The target was the archaeal oxalate decarboxylase OxdD, represented by a sequence that may cover only one of its domains: MRVNQIENGLDLTKDAQNMAAIYDTSLEPGKGIELHFHPELEEIYYVLSGYGIMTIGDEKQEISRYDVVYIPELAPHTLFNSGNVPLRFITLSVKVKRDQRKF

The binding site consisted mainly of loops, bordered by a few strand residues. Against it, a series of variants was ranked, beginning from this 126-residue nanobody: QVQLVESGGGLVQAGGSLRLSCAASGRVSDSMVYGWYRQAPGKQRELVAAIVSRGTHAYGDFVKGRFTISRGNAKNTVYLQMNSLSVEDTAVYYCAANDPSGVYSVQIGPDSFTYWGQGTQVTVSS

Modelled complex:
Amino acid sequence: MRVNQIENGLDLTKDAQNMAAIYDTSLEPGKGIELHFHPELEEIYYVLSGYGIMTIGDEKQEISRYDVVYIPELAPHTLFNSGNVPLRFITLSVKVKRDQRKF
Amino acid sequence: QVQLVESGGGLVQAGGSLRLSCAASGRVSDSMVYGWYRQAPGKQRELVAAIVSRGTHAYGDFVKGRFTISRGNAKNTVYLQMNSLSVEDTAVYYCAANDPSGVYSVQIGPDSFTYWGQGTQVTVSS
């Protein structure tokens, strides 16, 4: 059993077979994550508090506490704190195996 | 080396449409990311659209559903269909490309692209 206390997250790419990372992220009002995508990873965002505007591809949606967002491999995405309090969310990243990817 | 050549720019009246093309040649890979960027005089270069492998895409906020990026069938060609053009769309439009191998996170910004075309002028008159 391994127990880690994390401040920002844990990179598991070299240690785990399928899991890539877990992160705890807090974005101040007016801050965001710049547009990017992940080769060979899929992700979820689990919102713990605050409000944001999530964009995946050409879809845009407001998200808030307890929302779960699925981000497919290769999907360009960005997140913006549209509120007046910190937006805090957990990211879980998982490796995508070639044999299991949709085509 | 990859070479990119844009075409399809020109003068168009406001409310009109243009279709830009970008032809890629050289050592083009299946994993290439393509983007369209624009730069107006005195402004920074900004993302118009990007297309990632398997056809996923993103647009700059100012696009607001007016533009569509696409790839040609089995060819190394990328298109930008631009509809409902306004004077604010006047700029030089650049095709860009990058091969994002070996990383788990790829930014989509002008500093992330290795190859650039010479640009094509789009001018929208009122």

All structures and binding outcomes described here were predicted by computation rather than measured. Residues are numbered sequentially along each chain, not by an antibody scheme.

In the starting model, the binder's CDR3 ran along the target loop from L35 to E40 and formed backbone hydrogen bonds with it. CDR2 lay against target E73, L74 and P76, while side chains from all three CDRs gathered around target F37. Each mutant was built on, and compared with, the best design up to that point, here called the working design.

When T56W was applied to the binder, predicted binding went up. In CDR2, threonine had formed a hydrogen bond to the backbone of target L74. Tryptophan gave this up and spread across target I56, G57, P72, L74, A75 and P76. Covering this largely nonpolar patch with a broad ring was probably worth more than the lost bond. The mutation was carried forward.

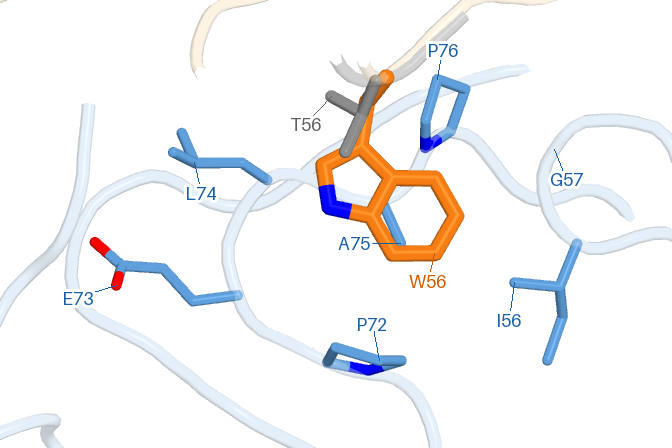
T56W is shown with the old side chain in gray, the new one in orange, and target residues including I56, P72, L74 and P76 in blue. The close-ups each come from a single predicted structure, whose polar contacts are dashed; the description keeps to bonds found in a majority of the models.

As for Q107T, the mutant was predicted to bind about as well as before. The CDR3 glutamine had only grazed target E34, L35 and H36, whereas threonine settled against E34. Elsewhere, binder S53 lost its contact with target F103, and binder R54 lost its salt bridge to E73 and its packing against K102. The exchange brought no evident benefit, and Q107 was retained.

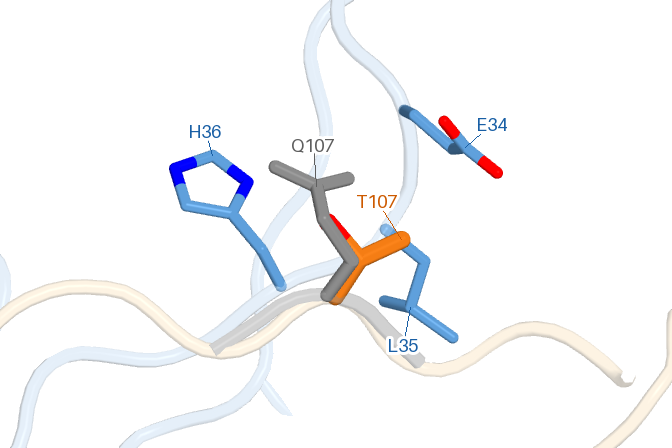
Q107T is shown beside target E34, L35 and H36.

Against the working design, R54W lost on predicted binding. This CDR2 arginine had formed a salt bridge with target E73, hydrogen bonded to the backbones of E73 and K102, and rested against K102 and F103. Tryptophan found no lasting partner, and binder S53 and Y59 also lost their contacts with target F103 and D58, respectively. Any of these losses could have contributed, and the mutation was set aside.

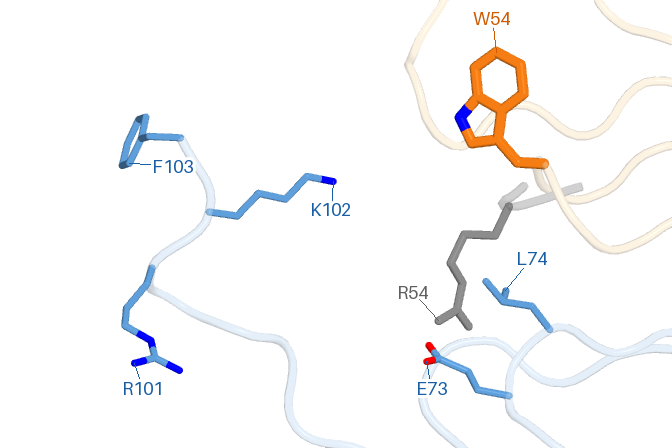
R54W is shown with target E73, L74, R101, K102 and F103.

With R54D in the binder, computed binding stayed flat. Aspartate likewise gave up the arginine's contacts, along with that of binder S53, so those losses alone could not readily explain the tryptophan result. The bulky ring may instead have disturbed its surroundings, since the contact between binder Y59 and target D58 survived with aspartate. R54 remained in place.

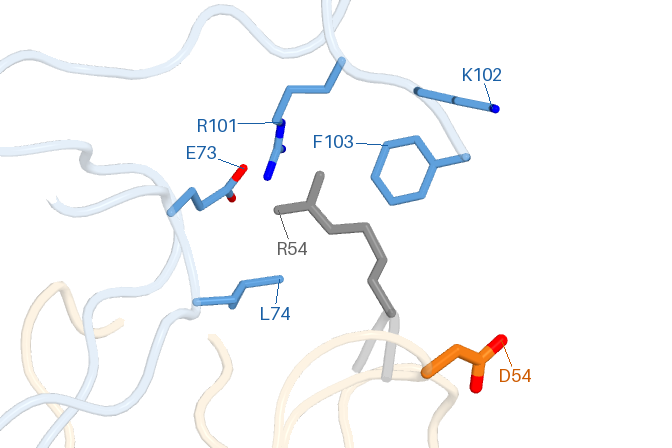
R54D is shown with target E73, L74 and R101 to F103.

As for S105Y and G109R, made together in CDR3, the binder ended up with better predicted binding. Serine had only skimmed the target stretch from H36 to P39, but tyrosine lay against H36 and H38, whose rings offer suitable partners for an aromatic side chain. Arginine formed a salt bridge with target E34 where glycine had made no stable contact, and binder Q107 gained a hydrogen bond to the same glutamate. Binder S53 and R54 lost some contacts. Both mutations entered the working design, although their contributions could not be separated.

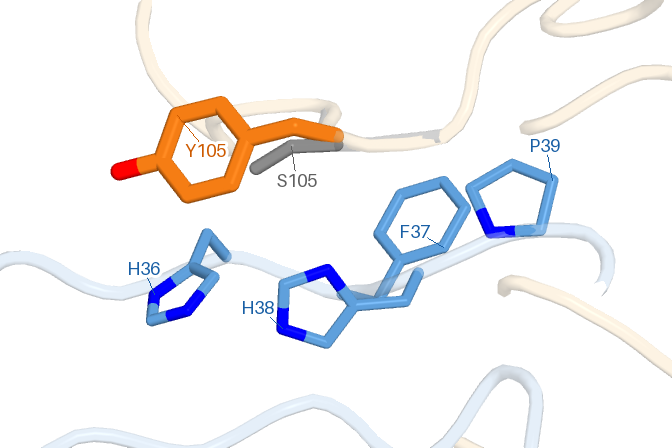
S105Y is shown against target H36, F37, H38 and P39.

Compared with this new working design, Y104H tied on modelled binding. The CDR3 tyrosine had contacted target T13, E40 and L41, while its backbone hydrogen bonded to H38. Histidine lost T13 but preserved the rest and added a hydrogen bond to E40. A smaller, more polar ring thus appeared able to do much the same job, and Y104 was kept.

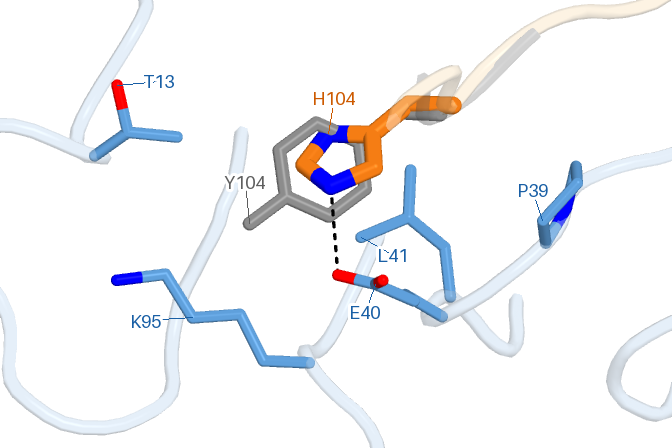
Y104H is shown among target T13, P39, E40, L41 and K95.

When V52T was introduced into CDR2, predicted binding held level. Threonine, close to valine in shape, maintained the contacts with target F37, L74 and P76 and added a hydrogen bond to the L74 backbone. Nearby, binder R54 and H57 gained contacts, while binder W56 lost target G57. The new bond may simply have repaid the cost of placing a hydroxyl among nonpolar groups. Valine stayed.

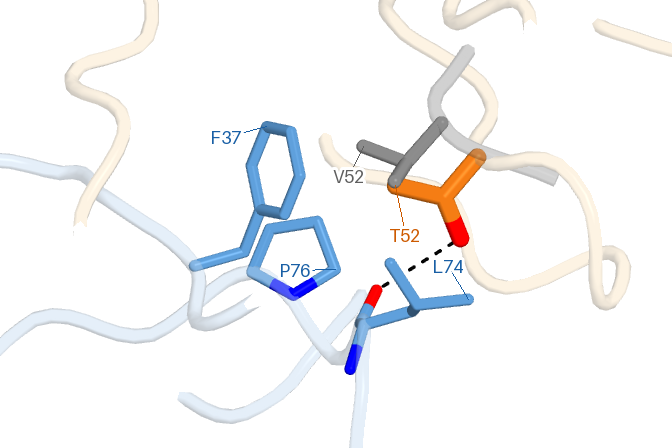
V52T is shown with target F37, L74 and P76.

In the case of A58F, the binder was expected to bind about as well as before. This CDR2 alanine sat against target L35 and P76. Phenylalanine kept both and reached target T55 and T78, and binder R54 regained its salt bridge with target E73. The ring was evidently accommodated, but its wider reach conferred no advantage, and it was not adopted.

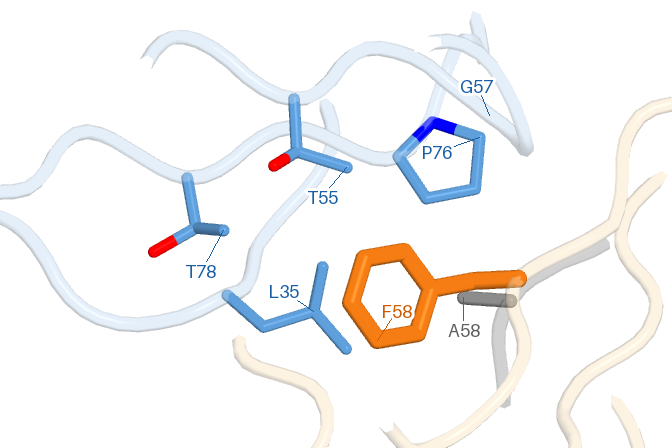
A58F is shown with target L35, T55, P76 and T78.

Against the working design, the combination of A58G and P100M lost heavily on predicted binding. Alanine had contacted target L35 and P76, and the CDR3 proline had lain against target F37 and P39. The mutant could not be placed reliably on the target, so its contacts were unknown. Introducing glycine and removing proline can each loosen a backbone, which may have disorganized the binding loops, but neither mutation could be blamed individually. Both were discarded.

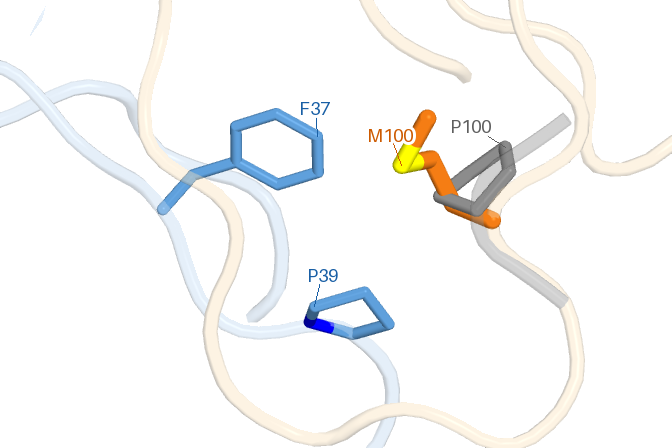
P100M is shown beside target F37 and P39.

When A58L was applied, modelled binding fell sharply. Leucine retained the alanine's contacts with target L35 and P76 and added target G57, so the contacts did not explain the loss. Nor did size alone, since phenylalanine had been tolerated. A branched side chain may have fitted poorly where a flat ring could slip past. The working design kept alanine.

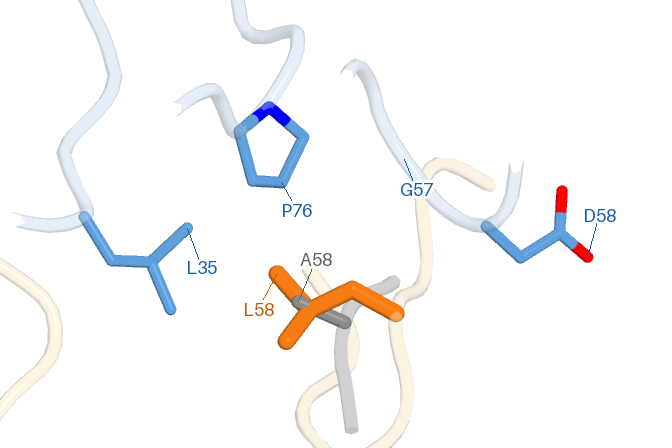
A58L is shown with target L35, G57, D58 and P76.

As for V52F, the mutant was predicted to bind far worse. Phenylalanine still touched target F37 and P76 but lost the valine's contact with L74. Binder A58 also parted from target L35, and binder I108 from target P76, although the salt bridge from binder R54 to target E73 returned. Given the tolerance of threonine, the ring was probably too large for this space and pushed its neighbours off the target. The mutation was rejected.

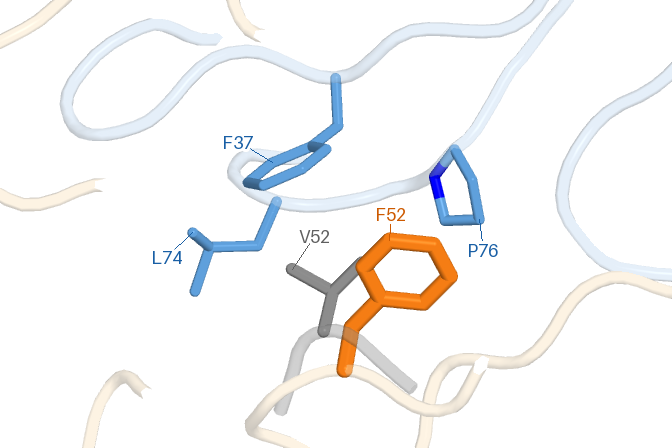
V52F is shown against target F37, L74 and P76.

Set against the working design, N98L won on computed binding. The CDR3 asparagine had made no persistent contact, and leucine only brushed target F37, while binder Q107 and R109 lost their polar interactions with target E34. These contacts did not account for the gain. Leucine may have supported the conformation of CDR3 or the nonpolar surroundings of target F37. It became part of the working design.

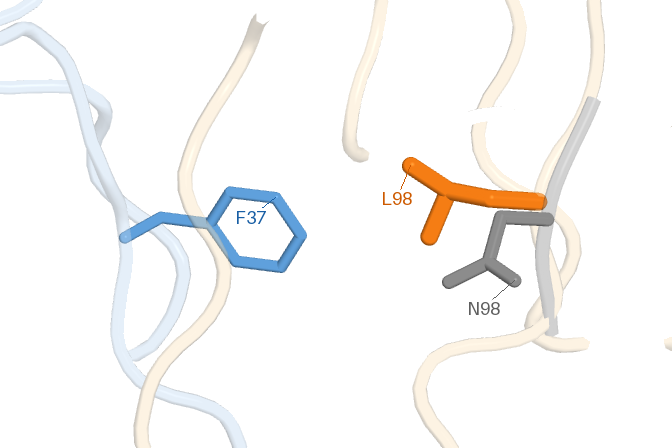
N98L is shown near target F37.

When V103I and Y104G were applied together in CDR3, predicted binding went down. Isoleucine, like valine, made only glancing contact with target P39. Glycine preserved the backbone hydrogen bond to target H38 but lost the tyrosine's packing against T13, E40 and L41. Removal of the ring was a plausible cause, consistent with the tolerance of histidine, although V103I was not tested alone. Neither mutation was kept.

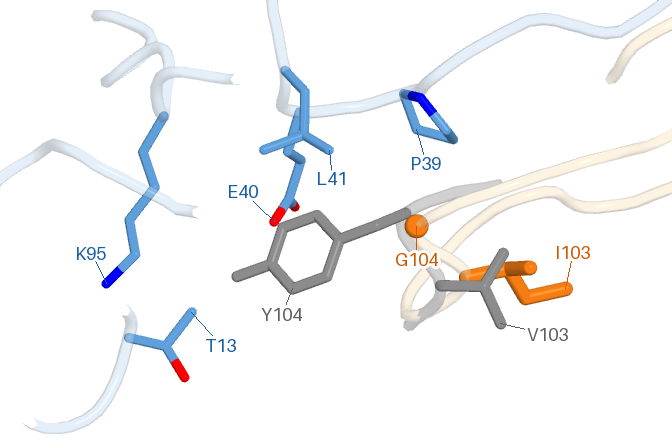
Y104G and V103I are shown with target T13, P39, E40 and L41.

With Y105F, the binder ended up with much the same expected binding. Phenylalanine lay against target H36 and H38 just as tyrosine had, and binder V52 gained a contact with target P76. The hydroxyl therefore seemed dispensable for packing against these histidines. Y105 was retained.

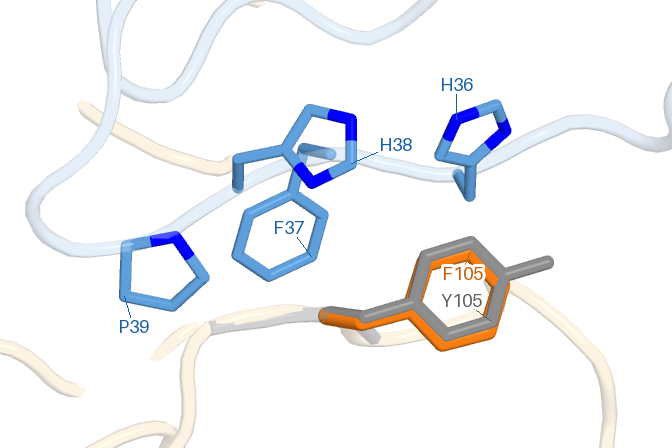
Y105F is shown beside target H36 to P39.

Relative to the working design, A58D lost on predicted binding. Aspartate touched target L35 and P76, as alanine had, so the difference probably lay in its chemistry. A carboxylate is costly to remove from water, and these nonpolar partners could offer little compensation. Alanine again remained.

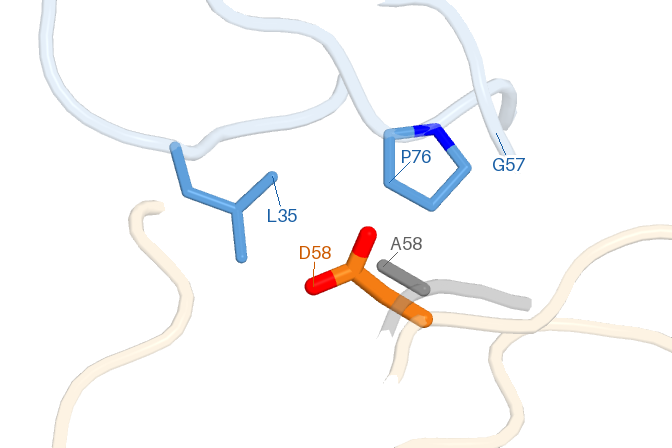
A58D is shown with target L35, G57 and P76.

When H57R was made in CDR2, computed binding was essentially unchanged. Histidine and arginine both stayed at the fringe of target G57, D58 and P76. Despite the nearby aspartate, the new positive charge formed no salt bridge in the model, and the mutation was not taken up.

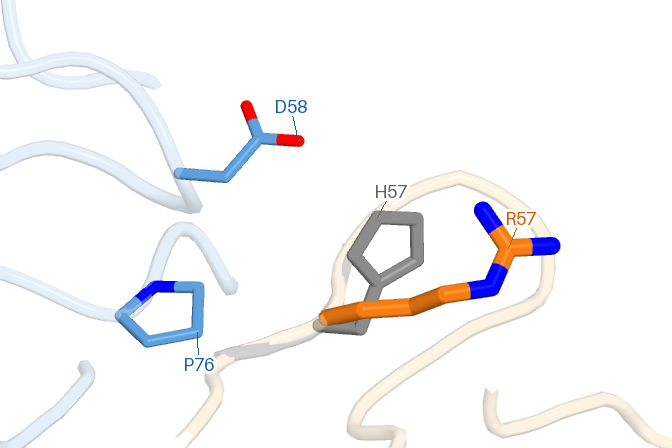
H57R is shown near target D58 and P76.

The best design overall carried T56W, N98L, S105Y and G109R. Its predicted binding was far better than that of the starting nanobody, and its interface was modelled with confidence. Its sequence was: QVQLVESGGGLVQAGGSLRLSCAASGRVSDSMVYGWYRQAPGKQRELVAAIVSRGWHAYGDFVKGRFTISRGNAKNTVYLQMNSLSVEDTAVYYCAALDPSGVYYVQIRPDSFTYWGQGTQVTVSS

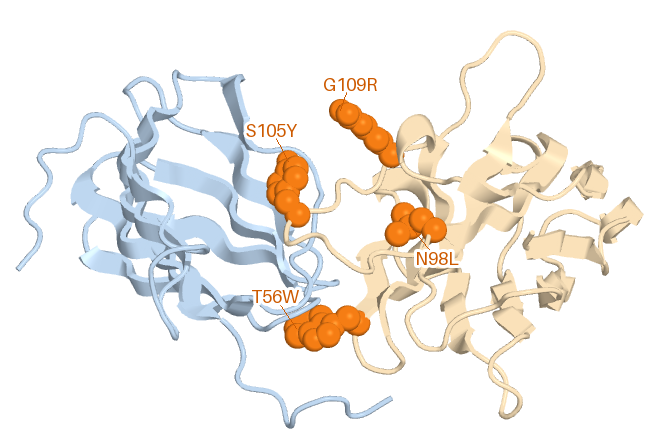
The whole final complex is shown with the target in pale blue, the binder in pale orange, and the side chains that differ from the start as orange spheres.

Taken together, the predictions favored a binder that combined backbone pairing with closely fitted nonpolar packing. Binder Y104, V106 and I108 made backbone hydrogen bonds to target H38, F37 and L35, respectively, while binder V33, V52, P100, V106 and I108 surrounded target F37. On the binder, the preferred side chains were a broad tryptophan at 56, a compact valine or threonine at 52, a tyrosine or histidine ring at 104, and leucine at 98, for reasons that remained unclear. Tyrosine and phenylalanine served equally at 105, though the gain there was seen only together with G109R. Alanine sufficed at 58, where phenylalanine was also tolerated.

The predictions disfavored phenylalanine at binder position 52, tryptophan at 54, and leucine or aspartate at 58, as well as the paired mutations that removed P100 or the ring at 104. Salt bridges were a poor guide to the ranking: binder D61 paired with target K60 in both the starting and final models, but the bridges to target E73 and E34 each disappeared in a mutant whose predicted binding improved.